The target is a DUF4279 domain-containing protein from Calidithermus, possibly a single domain of it.

Target sequence: MRVRAGLEVRLLKALDPERFSKVVGLWPTRARRKGEDGAETALWALETPWLEAPDPQDALRTLLEPLKAKAPLLAVLVEQKAVRVGFSCTVEAAGATSLELDPDALALLARLEAAVRLELRPAPAPDPLGRPLN

Starting antibody Fv, with heavy (HC) and light (LC) chains each numbered sequentially: VH: QVQLVESGGGLVKPGGSLRLSCAASGFTFSDNDVNWVRQAPGKGLEWVGRIRDKSSNYTTDHAAPVKGRFAISRDDSENTLYLQMNSLKTEDTAVYYCTTYDQDEDDETEGGFNVWGQGTMVTVSS VL: DIQMTQSPSSLSASVGDRVTITCRAGQSEFVLVNWYQQKPGKAPKLLIYADDILESGVPSRFSGSGSGTDFTLTISSLQREDFATYYCQQDLYGYSFGGGTKVEIK

Modelled complex:
């Protein structure tokens, strides 16, 4: 089972990703300007790599921990409708799995009014040559 | 035509109460946060407060001078914004505007206040 | 609670002059600023939002500039219809307006 978590921020009020990075003091792993590939808003995203984790909650904690210090600022920006925050978690598993979000993670996400998107994918089929999937 | 129209202004004594209304037409009122801004005679603009839309659970914020005395509400089915003013003081004497940002089609980018009413006068005097 | 210090409070200028109005945001490293025009007896009119973006239908002689805490509204060639009071507004930490600048045409 492997897991990837991401914080996705839609930038409203004509903010661009570089300006948002300076405001929050964090740099994104992925960014897109308004109009790029037809996007209606600019996007700023901070994503973990794929993690070989038996507990998806650990991937979430890794992402959320640096945000705790920035939560008051982000909450003000959300309240002003300068940004909209989303949170995503993608899990690839061969069989049935479960995900548990602890109360601290839920409180932070609620403070940011963050939508949560969970994506469950089947494990990719093995390569007939035995090569690992990346 | 995009329009906001304030009503309910008048003369009231200190300690009194007054309720202002703002009627909206020509845009999707329910999708917008809506604000009250006031201007004392011969003075500058002062933000009073706002009420957010349904997606933000209709939360409200007020400027410090009016917190606890003024309350903002809305009725999306009537396209109407309200300002309940209690415990009025002489320094509340002003023209009161309702104002909002009206988004262009399919654009989620928000800007400054581009829709204003013509204002309603509130005079607080003994 | 962000104070916007706007200057000058008033100015007089001739038609064709370049006019500059400034705003400074107190107690913040970063804000977004909108600019409004208000004529006597009328509601304010949005000119510029997000520091430097011109609102639709506003003449190109108006421009905004600045970043961080210092912001400027410029009228490149003053016209008779530009007699008005101008307000800046910060738009990132709630809302607050500057004190206004009255522009009088000689």

All structures and outcomes described here are computed predictions, and none has been measured experimentally.

## Candidate 1: HC 107 and LC 51

On the matter of HC Asp107 to Ile and LC Asp51 to Ser, predicted binding suffers greatly. The aspartates form salt bridges with target Lys34 and Arg19, respectively, and neither neutral replacement holds a steady contact. LC Asp91 also loses some contacts. Lost charge pairing is the likely cause, and the starting sequence remains the working design.

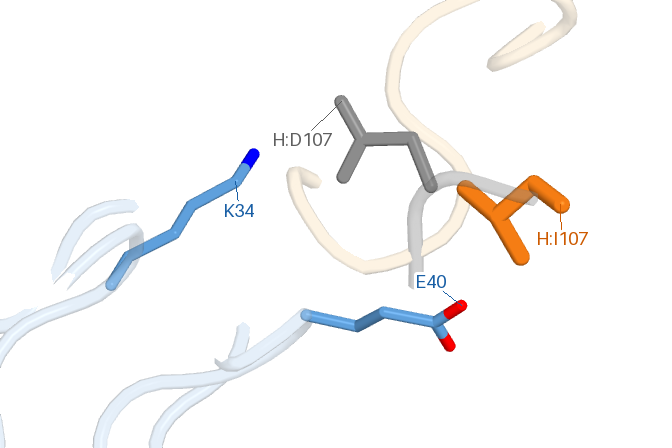
HC Asp107 to Ile near target Lys34 and Glu40, with the old side chain gray, the new one orange and target residues blue. Only one of the repeated predictions is pictured each time, with dashes for its possible hydrogen bonds; the text goes by what most predictions agree on, which may be fewer bonds.

## Candidate 2: LC 92 and 95

Introduced into the working design, LC Leu92 to Gly and LC Tyr95 to Ala produce a large predicted loss in binding. The original side chains rest against target Leu77 and Gln80. The variant cannot be placed reliably, plausibly because truncating both strips CDR-L3 of packing surface.

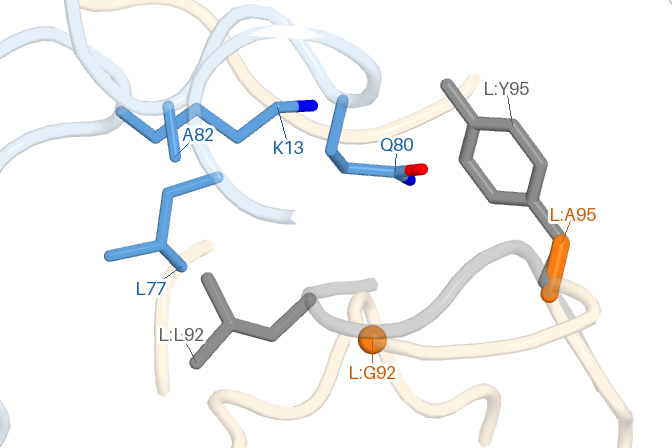
LC Leu92 to Gly and Tyr95 to Ala, overlaid on the earlier pose near target Leu77 and Gln80.

## Candidate 3: HC 53 and 56

What HC Asp53 to Arg and HC Ser56 to Ile do to predicted binding is weaken it sharply. Asp53 pairs with target Lys81, which Ser56 only grazes. No dependable binding mode emerges, perhaps because arginine turns that attraction into repulsion.

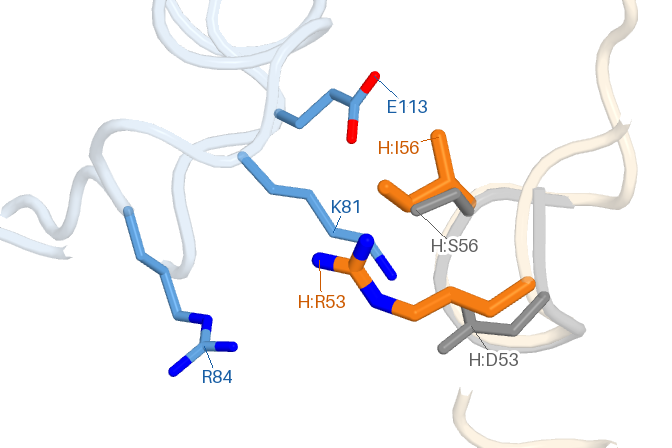
HC Asp53 to Arg and Ser56 to Ile, overlaid on the earlier pose near target Lys81.

## Candidate 4: HC 104 and 109

With HC Asp104 to Glu and HC Thr109 to Ser, predicted binding is essentially unaffected. Neither acid at 104 engages the target steadily. Serine trades threonine's packing against target Lys13 and Ala14, and its hydrogen bond to Lys34, for a bond to the Leu12 backbone. The exchange appears even, and the working design stands.

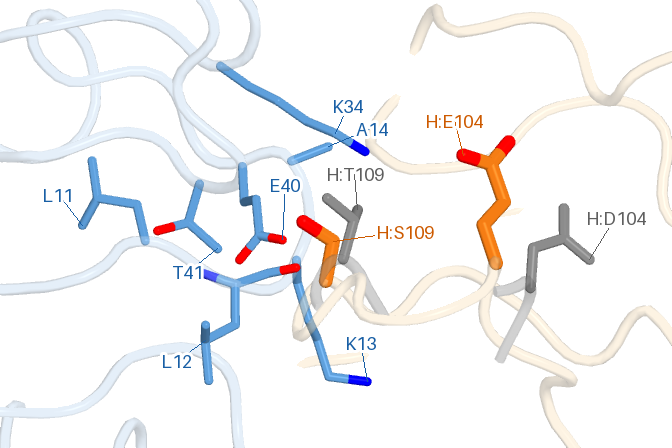
HC Thr109 to Ser and Asp104 to Glu, with target Leu12, Lys13, Ala14 and Lys34.

## Candidate 5: HC 108 and LC 30

Introduced together, HC Glu108 to Asp and LC Phe30 to Tyr produce a predicted gain in binding. Glu108 pairs with target Arg84 but lies close to Glu40. The shorter aspartate avoids that like charge, keeps touching Thr41 and takes over target Lys34 from HC Asp107. The LC ring shifts from target Leu15, Arg19 and Val23 to Lys22 and Val23.

Elsewhere, HC Ser56 gains a hydrogen bond to target Lys81, and HC Tyr101 settles against target Lys13. Relieved repulsion may contribute, although neither swap is isolated. Both enter the working design.

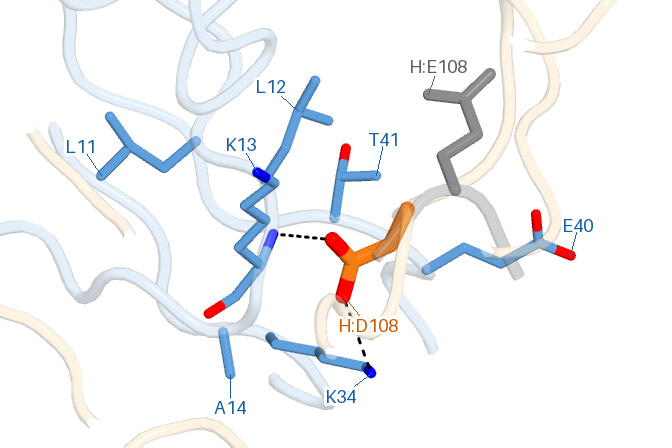
HC Glu108 to Asp near target Lys34, Glu40 and Thr41.

## Candidate 6: HC 111 and LC 93

What HC Gly111 to Phe and LC Tyr93 to Lys do to modelled binding is weaken it severely. Gly111 skirts target Lys13, while Tyr93 lies against target Leu73. The variant's placement is uncertain, but a charge probably suits that hydrophobic patch poorly, and phenylalanine may crowd CDR-H3.

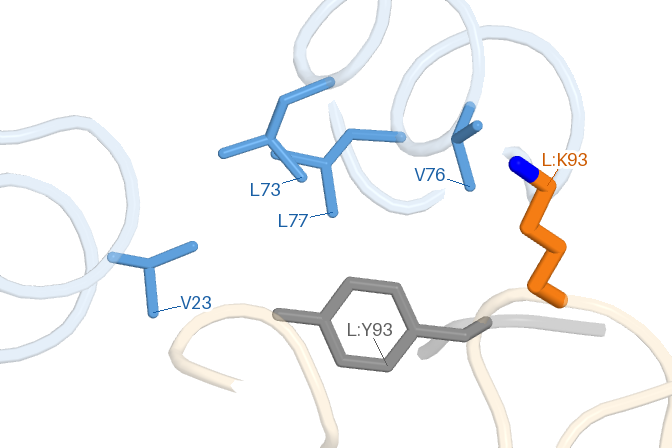
LC Tyr93 to Lys near target Val23, Leu73, Val76 and Leu77.

## Candidate 7: HC 101 and LC 32

On the matter of HC Tyr101 to Phe and LC Leu32 to Trp, predicted binding suffers badly. Both original residues lean on target Lys13, and the variant yields no credible complex. Tryptophan may be too bulky here, though the missing tyrosine hydroxyl could also matter.

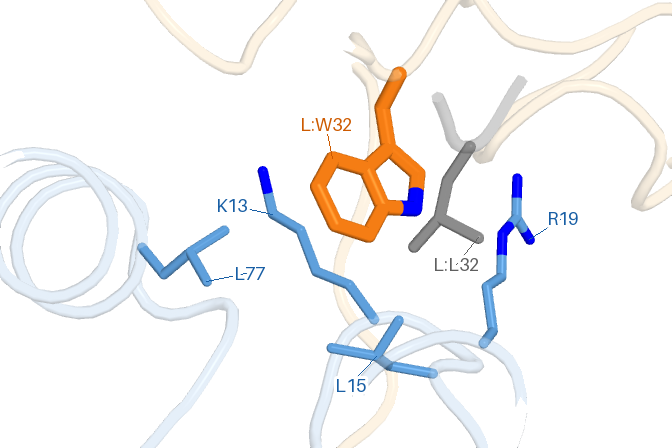
LC Leu32 to Trp near target Lys13, Leu15 and Arg19.

## Candidate 8: HC 56 and 105

Introduced into the working design, HC Ser56 to Lys and HC Glu105 to Asp produce a predicted loss in binding. Lysine replaces serine's hydrogen bond to target Lys81 with packing, and pairs with target Glu113, which HC Arg52 relinquishes. Asp105 loses a marginal contact with target Arg84. The new salt bridge thus seems merely to displace another, while bringing positive charge beside Lys81.

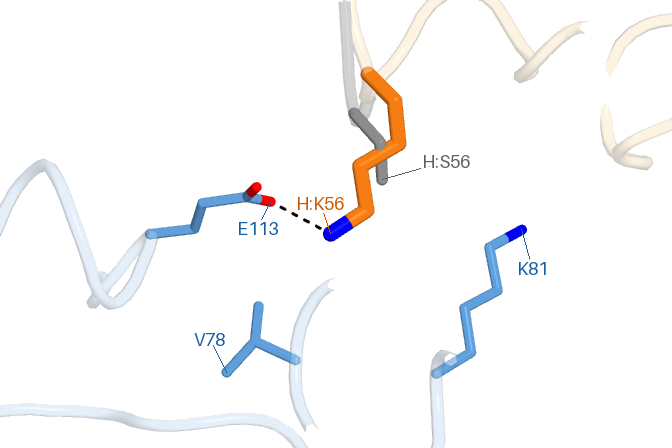
HC Ser56 to Lys near target Lys81 and Glu113.

## Candidate 9: HC 101 and 108

What HC Tyr101 to Trp and HC Asp108 to Tyr do to predicted binding is weaken it. Tryptophan lets go of target Lys13. Tyr108 lies against target Glu40 and Thr41 but forfeits the Lys34 salt bridge, and hydrogen bonds to target Lys13 and Lys81 disappear elsewhere. The added bulk apparently cannot repay these losses.

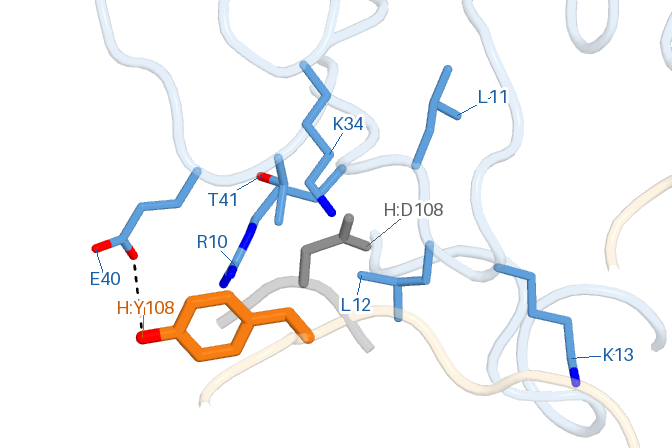
HC Asp108 to Tyr near target Lys34, Glu40 and Thr41.

## Candidate 10: LC 30 and 31

With LC Tyr30 to His and LC Val31 to Thr, predicted binding improves. The ring moves from target Lys22 and Val23 to Arg19 and Lys22, while position 31 keeps its backbone hydrogen bond to Arg19. HC Arg50 gains a salt bridge with target Glu79 as HC Arg52 releases that residue's backbone. Compact polar side chains may suit this charged helix, though their separate contributions are unknown. Both swaps are carried forward.

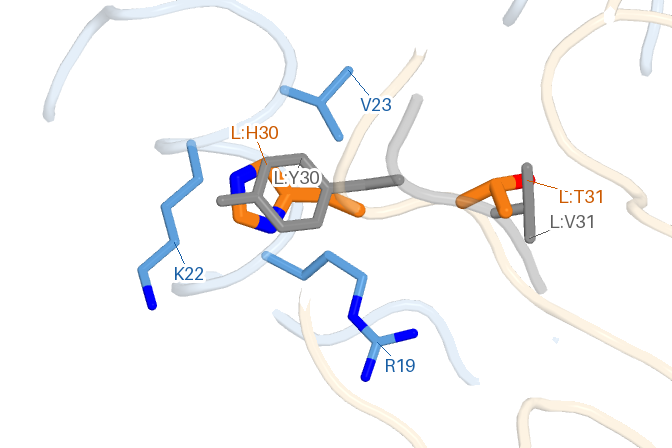
LC Tyr30 to His and Val31 to Thr near target Arg19, Lys22 and Val23.

## Candidate 11: HC 101 and 109

Introduced into the working design, HC Tyr101 to Glu and HC Thr109 to Asn produce no net change in predicted binding. Glutamate replaces packing against target Lys13 with a salt bridge. Asparagine only brushes target Leu12 to Ala14, where threonine packs and makes backbone hydrogen bonds. Salt bridges to target Glu79 and Glu113 also lapse. Gains and losses may cancel, and neither swap is kept.

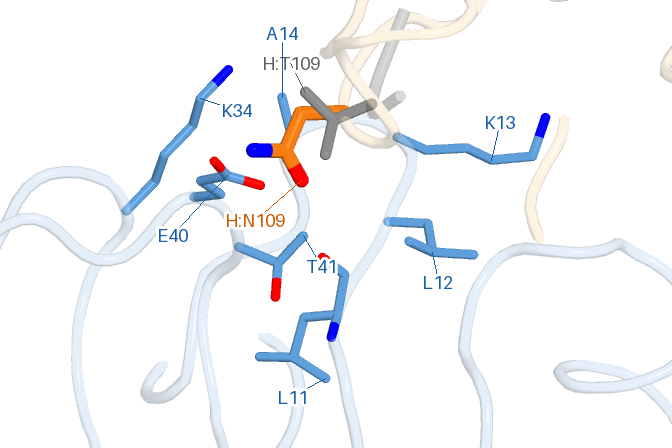
HC Thr109 to Asn near target Leu12, Lys13 and Ala14.

## Candidate 12: HC 107 and LC 91

What HC Asp107 to Ser and LC Asp91 to Ala do to predicted binding is weaken it greatly. Asp107 is by now peripheral, and serine makes no steady contact. Asp91, however, pairs with target Lys13 and hydrogen-bonds to Gln80, whereas alanine offers only a backbone bond to Lys13. Losing this link is the likelier cause.

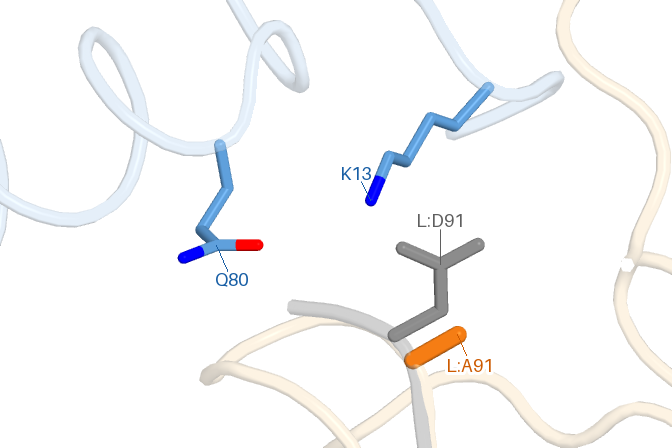
LC Asp91 to Ala near target Lys13 and Gln80.

## Candidate 13: LC 32 and 91

On the matter of LC Leu32 to Asn and LC Asp91 to Ser, modelled binding suffers heavily. Leucine nestles among target Lys13, Leu15 and Arg19, while aspartate links Lys13 and Gln80. No reliable arrangement is found, plausibly because hydrophobic packing and negative charge are removed together.

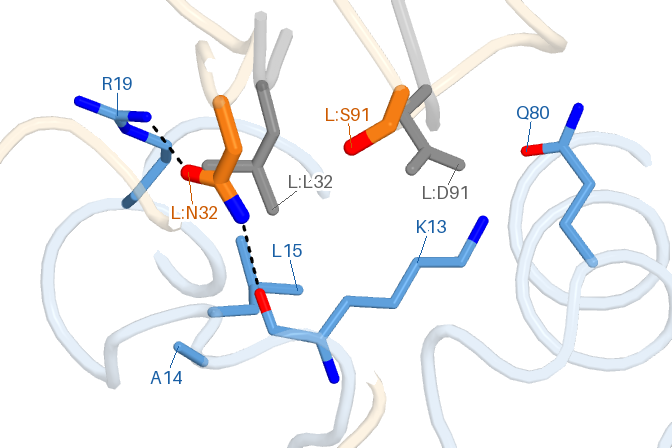
LC Leu32 to Asn and Asp91 to Ser near target Lys13, Leu15, Arg19 and Gln80.

## Candidate 14: LC 91 and 92

Introduced together, LC Asp91 to His and LC Leu92 to Ile produce a large predicted loss in binding, and the complex cannot be modelled with confidence. Histidine lacks the negative charge that pairs with target Lys13, and isoleucine's branching may alter the fit against target Leu77.

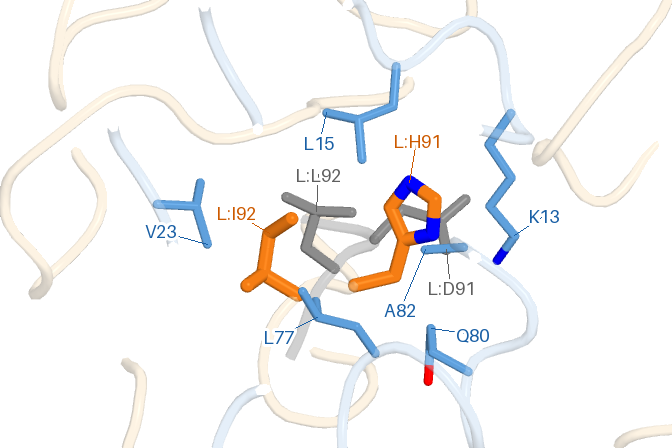
LC Leu92 to Ile and Asp91 to His, overlaid on the earlier pose near target Lys13, Leu77 and Gln80.

## Candidate 15: HC 111 and LC 30

What HC Gly111 to Asp and LC His30 to Asn do to predicted binding is weaken it. Aspartate loses glycine's glancing contact with target Lys13, and asparagine retains target Arg19 but not Lys22. The salt bridge from HC Arg50 to target Glu79 also goes. A ring may span the two basic residues better, or CDR-H3 may need glycine's flexibility.

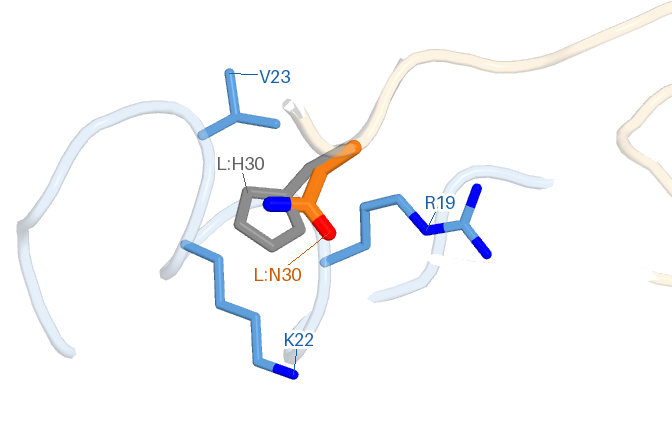
LC His30 to Asn near target Arg19 and Lys22.

## What the target asks of a binder

The best design is candidate 10, carrying HC Glu108 to Asp, LC Phe30 to His and LC Val31 to Thr. It is predicted to bind far better than the start, with moderate confidence in its interface.

Final sequence: VH: QVQLVESGGGLVKPGGSLRLSCAASGFTFSDNDVNWVRQAPGKGLEWVGRIRDKSSNYTTDHAAPVKGRFAISRDDSENTLYLQMNSLKTEDTAVYYCTTYDQDEDDDTEGGFNVWGQGTMVTVSS VL: DIQMTQSPSSLSASVGDRVTITCRAGQSEHTLVNWYQQKPGKAPKLLIYADDILESGVPSRFSGSGSGTDFTLTISSLQREDFATYYCQQDLYGYSFGGGTKVEIK

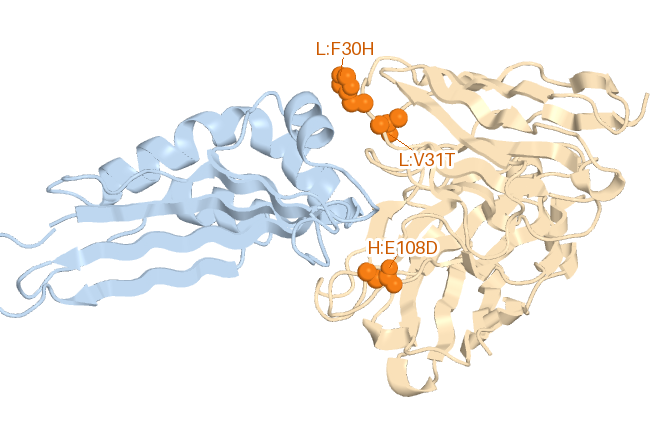
The final complex, with the target pale blue, the binder pale orange and side chains that differ from the start as orange spheres.

The predictions favor acids facing the target's basic residues: LC Asp91 at Lys13, LC Asp51 at Arg19, and HC Asp33 and Asp53 at Lys81. HC Arg50 and Arg52 answer target Glu79 and Glu113. They also favor hydrophobic packing, with LC Leu32 against target Leu15, LC Leu92 and Tyr93 against the patch around Leu73 and Leu77, and LC Tyr95 against Gln80. A ring at LC 30 and small residues at HC 56, 108 and 111 appear preferable, while HC 104 and 109 seem more tolerant.

The predictions disfavor removing the acid at LC 91, adding positive charge near target Lys81, truncating or charging the CDR-L3 packing residues, and replacing LC Leu32 with a bulky or polar residue. Because every candidate combines two swaps, these preferences for individual positions remain inferences.